The target is an ankyrin repeat domain-containing protein from Actinoplanes, possibly a single domain of it.

Target sequence: MGDAYLAHHAVEMGDLESLREEIANGADIEAVLGNISLLQHALDVEISGIHGGHGMHVDLTALVLAAGADPFRKTGWNEISAVEMAEEGGHWLAVALFRAWGHRDS

The binder is a nanobody, starting from: QVQLVESGGSLVQPGGSLRLSCAASGRTSGIFAMGWFRQAPGKEREFVAAINRSGVITNYADSAKGRFTLSRDNTKNTVYLQMNSLKPDDTAVYYCAATGFTPDADIVEFPSYWGQGTQVTVSS

Structure prediction before any mutation:
């Protein structure tokens, strides 16, 4: 029963296949580990990659969002939402994704 | 291994400002968060502030809120603590700390790496 732990570890390693497997096995998508949600963890990895010159990628974030994570939930260290985190981190592709996601319900 | 080197500690007058720096070297790719602690004479080391590697997620102790700002301005391997409106109570050795990601990780309680410290003295 470490599915949330393994999902967070997959995100940390950038391992999409392991992340997809843990989601399929019923990992708690909203679990907060290390004071960070799975969606915040995905953004953290992607934003760090942008700042490190590894390009802008949204695959981890997209997979976690598709699994049902709430991008508007405020949680973690400073009670920031994934949308706010993406905006402040300069991850404009994730921001566009979140806005498109929100509009599909309206 | 990760090595943390602090700099910028100095003597300043009350109400003054000071900027501390912490440069990380070694196997820095595993660093999830960096932060600052301080220890005044005769007191226990206490948490001041932390920032995650993306630079977006921060945590400040109540004593630091509104006066101190933690940032990653030049590289993600270097963090800065901008300290404003300094008071005599801020006098302490300031230590840089860092941690990797684990499910139980909490830089406030379980930092993995420590710097040597830099002295900040706020006095007339």
């Amino acid at each position: 029963m470490g599915d949330a732990y393994l999902a967070h570890h997959a995100v940390e390693m950038g391992d999409l296949e392991s992340l997809r497997e843990e989601i399929a096995n019923g990992a708690d998508i909203e679990a907060v580990l290390g004071n960070i949600s799975l969606l915040q963890h995905a953004l953290d990895v992607e934003i760090s990659g942008i700042h490190g010159g590894h390009g802008m990628h949204v695959d981890l974030t997209a997979l976690v969002l598709a699994a049902g994570a709430d991008p508007f939930r405020k949680t973690g260290w400073n009670e920031i939402s994934a949308v706010e985190m993406a905006e402040e981190g300069g991850h404009w592709l994730a921001v566009a994704l979140f806005r498109a996601w929100g509009h599909r319900d309206s | 291994q990760v090595q943390l080197v602090e700099s910028g500690g100095s003597l300043v007058q009350p109400g003054g400002s000071l900027r501390l720096s912490c440069a990380a070297s070694g196997r820095t790719s595993g660093i999830f968060a960096m932060g600052w602690f301080r220890q005044a004479p005769g007191k226990e080391r206490e948490f001041v502030a932390a920032i995650n590697r993306s630079g977006v997620i921060t945590n400040y102790a109540d004593s630091a809120k509104g006066r101190f700002t933690l940032s990653r301005d030049n590289t993600k391997n270097t963090v800065y603590l901008q300290m404003n409106s300094l008071k005599p109570d801020d006098t302490a050795v300031y230590y840089c700390a860092a941690t990797g990601f684990t499910p139980d990780a909490d830089i406030v309680e379980f930092p993995s790496y420590w710097g040597q410290g830099t002295q900040v003295t706020v006095s007339s």

The target site combines helix residues, including Y5, H8, E12, H41, D44 and M85, with loop residues such as L33, I36, W77 and I80. Numbering is sequential along each chain, without an antibody scheme. Every structure and binding outcome here comes from computation rather than experiment. Each candidate mutates the template, the best binder so far, and is compared with it.

How does N52I in CDR2 look for binding?

Prediction: Promising; binding improves, and this becomes the template. Isoleucine gives up asparagine's hydrogen bond to target D44 but rests against both D44 and W77. Asparagine's polar amide may be a poor match beside the tryptophan ring.

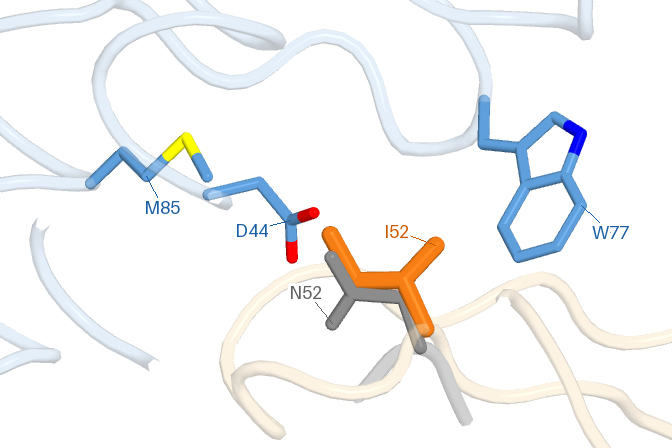
N52I beside target D44, W77 and M85, with the old side chain gray, the new one orange and target residues blue. Each close-up shows one of several predicted models, with close polar atoms joined by dashes; the text follows the consensus of the predictions, so the two can differ.

Which direction does binding move with F32L/I57F/I107L?

Prediction: Downward. In CDR1, L32 only grazes target I36, where phenylalanine packed. Binder F57 loses target Q40, while L107 keeps target W77. Looser packing may be responsible, though no mutation is isolated.

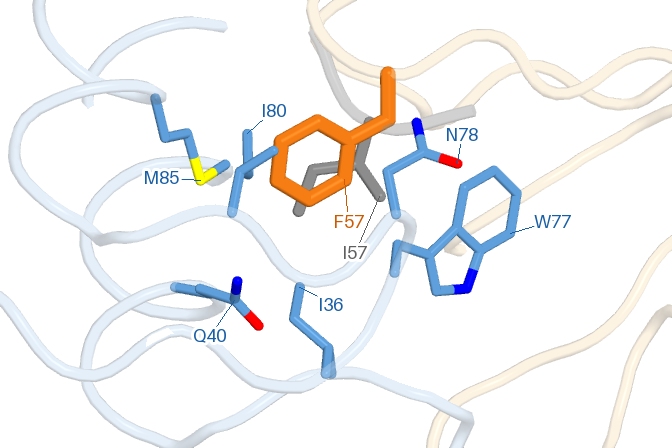
I57F among target Q40, W77, I80 and M85.

What's the binding verdict on I57L?

Prediction: Favorable; binding strengthens, and L57 joins the template. This CDR2 side chain keeps target W77, I80 and M85 and trades Q40 for N78. Leucine branches farther from the backbone, which may fit this largely hydrophobic patch better.

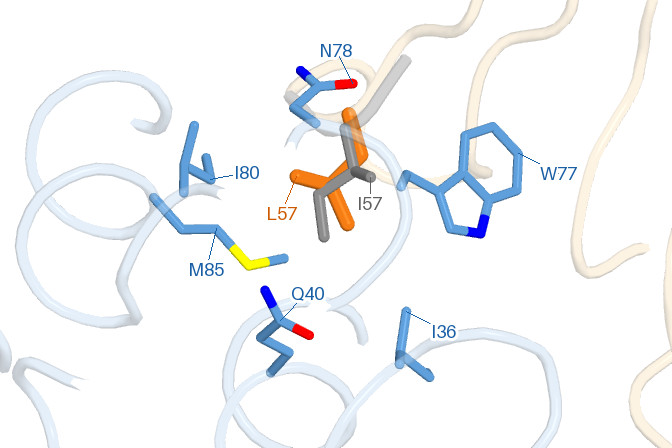
I57L among target W77, N78, I80 and M85.

Does T58A/F101Y/I107L leave the target bound more firmly than the template does?

Prediction: No, less firmly. Binder position 58 loses its backbone hydrogen bond to target N78. In CDR3, Y101 gains hydrogen bonds to target H8 and the L33 backbone, and L107 gains one to target N35. New hydrogen bonds may not repay the cost of stripping water from polar groups.

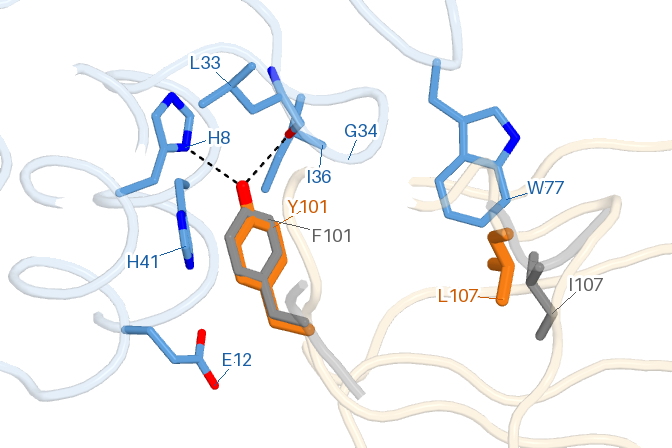
F101Y/I107L with target H8, L33, H41 and W77.

What does T102S do to affinity?

Prediction: It leaves affinity about unchanged and is not kept. Threonine has no steady target contact at this CDR3 position, and serine merely brushes target G34.

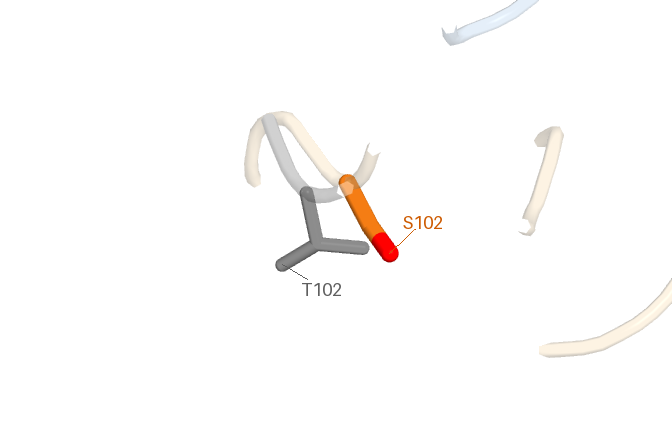
T102S, with no target residue near enough to draw.

Does I51Y/L57Y/P103F raise, lower or preserve binding?

Prediction: It lowers binding sharply. Binder Y57 gains a backbone hydrogen bond to target W77 but abandons leucine's packing against W77, N78 and M85, plausibly the main cost. Binder position 51 stays marginal, while F103 adds target L33.

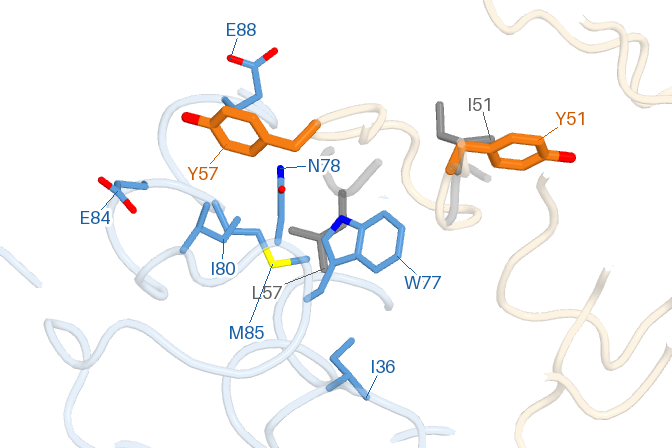
I51Y/L57Y near target W77, I80, M85 and E88.

How does G30S/I52G/A105Y look for binding?

Prediction: Unremarkable; binding is about level, and the template stays. Binder positions 30 and 105 make little or no contact before or after. G52 surrenders packing against target I36, D44 and W77, while binder P103 gains a backbone hydrogen bond to target G34. Either the changes offset each other or bulk at 52 is dispensable.

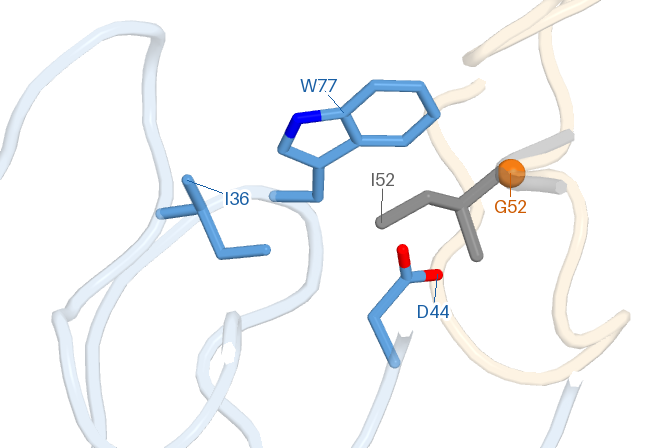
I52G beside target I36, D44 and W77.

Which direction does binding move with R53Q/L57W/T58L?

Prediction: Steeply downward. Neutral Q53 cannot make arginine's salt bridges to target E12 and D44, and binder L58 loses the backbone hydrogen bond to target N78. Binder W57 spreads across more of the target loops, apparently without compensating.

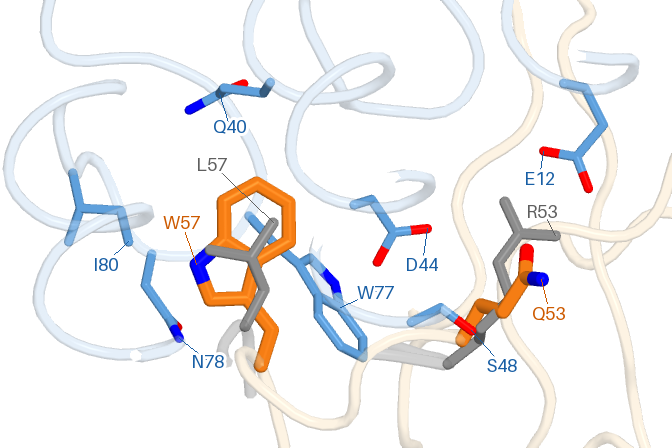
R53Q/L57W with target E12, D44, W77 and N78.

What's the binding verdict on A105F?

Prediction: Indifferent; there is no real change, so the template stands. In CDR3, alanine skims target G34, whereas phenylalanine lies against L33, G34 and I36. The contacts do not explain why this brings no benefit.

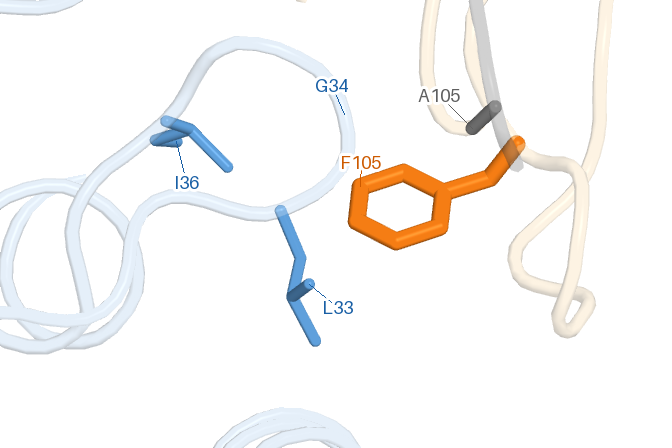
A105F beside target L33, G34 and I36.

Is the target held more firmly with P103M?

Prediction: No, about as firmly, and proline stays. Both side chains lean on target Y5, so methionine seems to offer nothing new.

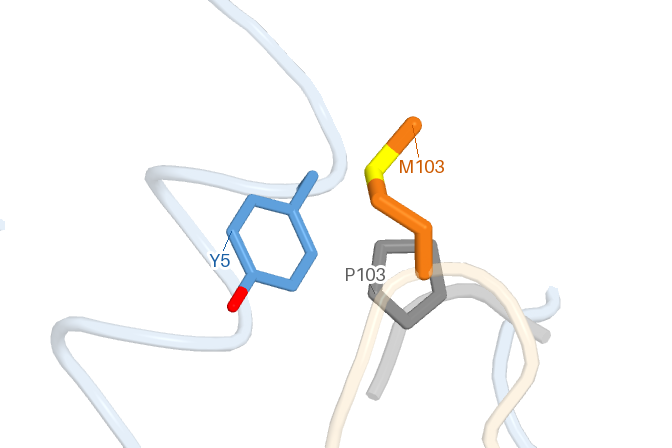
P103M beside target Y5.

What does V56W do to affinity?

Prediction: It lowers affinity greatly. In CDR2, valine sits against target M85 and E88. Tryptophan keeps E88, reaches G89 and makes a backbone hydrogen bond to target N78, but loses M85. Its double ring is probably too large for valine's niche.

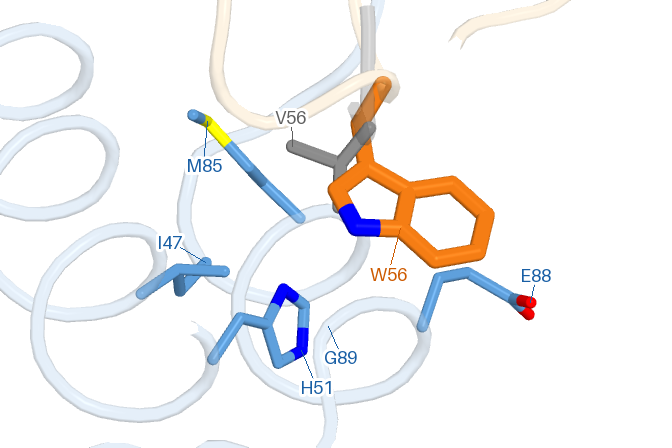
V56W near target M85, E88 and G89.

Does I52S/S54T/F101Y raise, lower or preserve binding?

Prediction: It roughly preserves binding and is not adopted. Binder S52 only grazes target D44 and W77, T54 loses serine's hydrogen bonds to target D44, and Y101 loses target H8 and L33. These losses leave the level outcome unexplained.

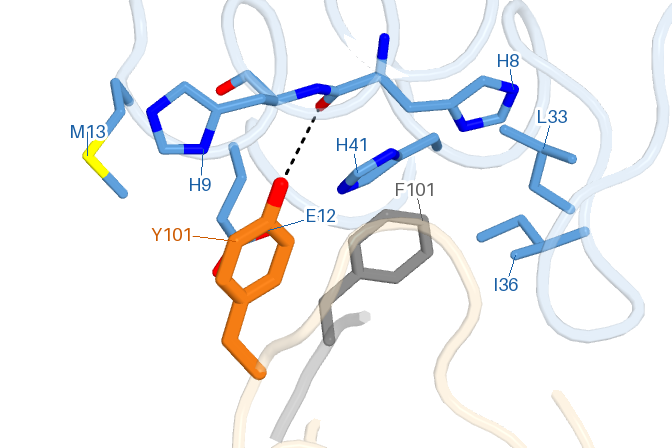
F101Y among target H8, E12, L33 and H41.

How does T102S/A105F/F110N look for binding?

Prediction: Promising; binding improves, and all three CDR3 mutations enter the template. F105 packs against target G34 and I36, S102 brushes target Y5 and L33, and position 110 still has no steady contact. Elsewhere, binder F32 gains target H41. Neither T102S nor A105F helps alone, so the gain may come from F110N or from the combination.

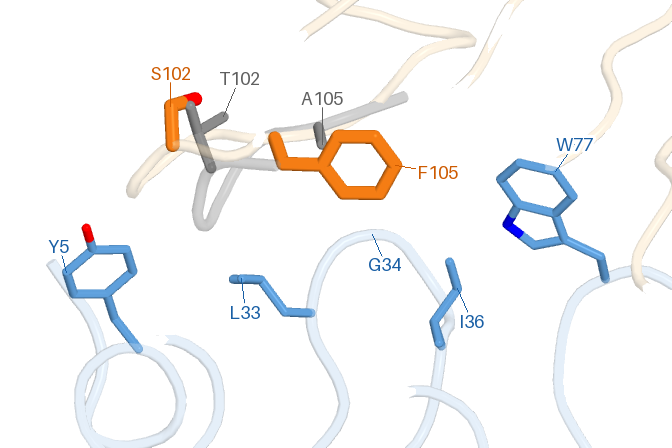
T102S/A105F with target Y5, L33, G34 and I36.

Which direction does binding move with L57N?

Prediction: Downward. Asparagine keeps target W77 and M85 and hydrogen-bonds to N78, but loses I36, Q40 and I80. A polar bond seems a poor exchange for leucine's hydrophobic fit.

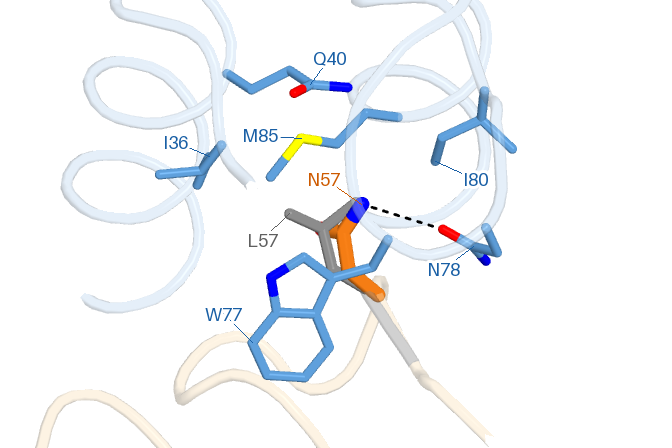
L57N among target W77, N78, I80 and M85.

What's the binding verdict on F32G/L57R/S102T?

Prediction: Unfavorable; binding is far weaker. The complex cannot be modelled reliably, so the new contacts are unknown. Removing binder F32's ring from target E12, I36 and H41 could hurt, as could putting a charge in binder L57's largely nonpolar surroundings.

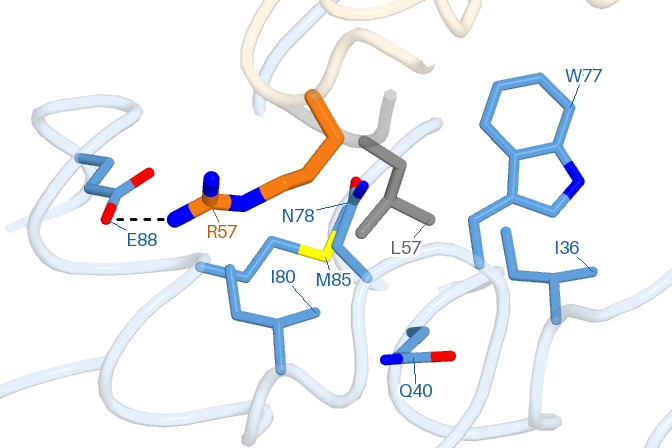
L57R with target I36, W77, I80 and M85.

Does F101Y alone leave the target bound more firmly?

Prediction: No, less firmly. Phenylalanine contacts target Y5, H8, H9, E12, L33 and H41. Tyrosine hydrogen-bonds to H8 but loses Y5, H9 and L33, suggesting that the hydroxyl shifts the ring. Its earlier tolerance alongside I52S/S54T implies that the cost depends on context.

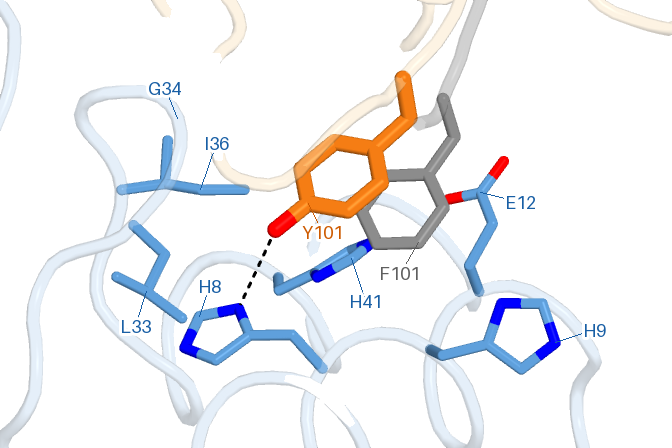
F101Y among target H8, H9, L33 and H41.

What does F101G do to affinity?

Prediction: It lowers affinity. Glycine keeps none of the ring's contacts, and binder F105 loses target G34 and I36. New hydrogen bonds from binder S102 to target Y5 and H9 apparently cannot replace that packing.

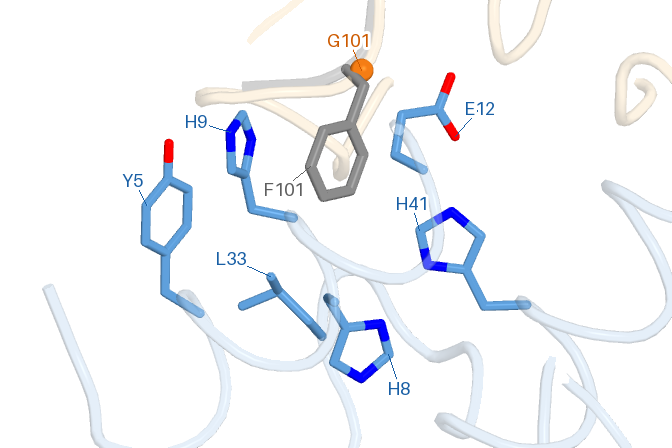
F101G with target Y5, H8, H9 and H41.

The best design overall carries N52I/I57L/T102S/A105F/F110N. It has a confidently modelled interface and is predicted to bind far better than the starting nanobody.

Final sequence: QVQLVESGGSLVQPGGSLRLSCAASGRTSGIFAMGWFRQAPGKEREFVAAIIRSGVLTNYADSAKGRFTLSRDNTKNTVYLQMNSLKPDDTAVYYCAATGFSPDFDIVENPSYWGQGTQVTVSS

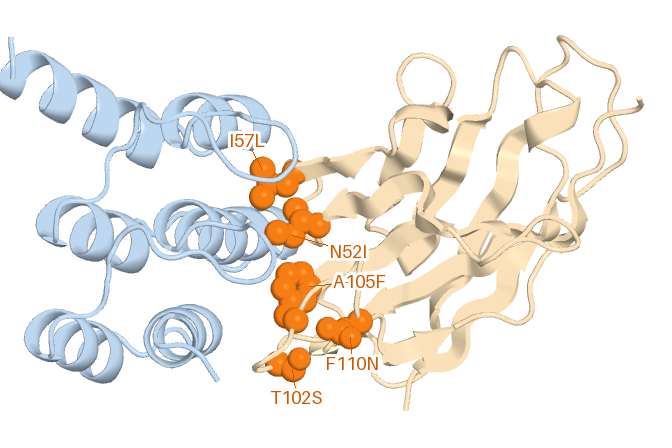
The final complex, with the target pale blue, the binder pale orange and side chains that differ from the start as orange spheres.

Against this target, the predictions favor an interface carried by CDR2 and CDR3, supported by F32 in CDR1. In CDR2, they favor leucine at 57 against target W77, I80 and M85, compact valine at 56, and isoleucine over asparagine at 52, although smaller residues there are tolerated in combinations. Binder R53 supplies a positive charge for target E12 and D44, and binder S54 hydrogen-bonds to D44, though neither is tested alone.

In CDR3, they favor phenylalanine at 101 against target H8 and H41, with binder S102, F105 and N110 taken together. They disfavor tryptophan at 56, asparagine at 57, and glycine or tyrosine alone at 101. Aromatic or charged residues at 57, smaller ones at 32 and loss of R53 also fare poorly, though each appears only alongside other mutations. Above all, the predictions discourage trading well-fitted hydrophobic packing for extra bulk or an added hydrogen bond.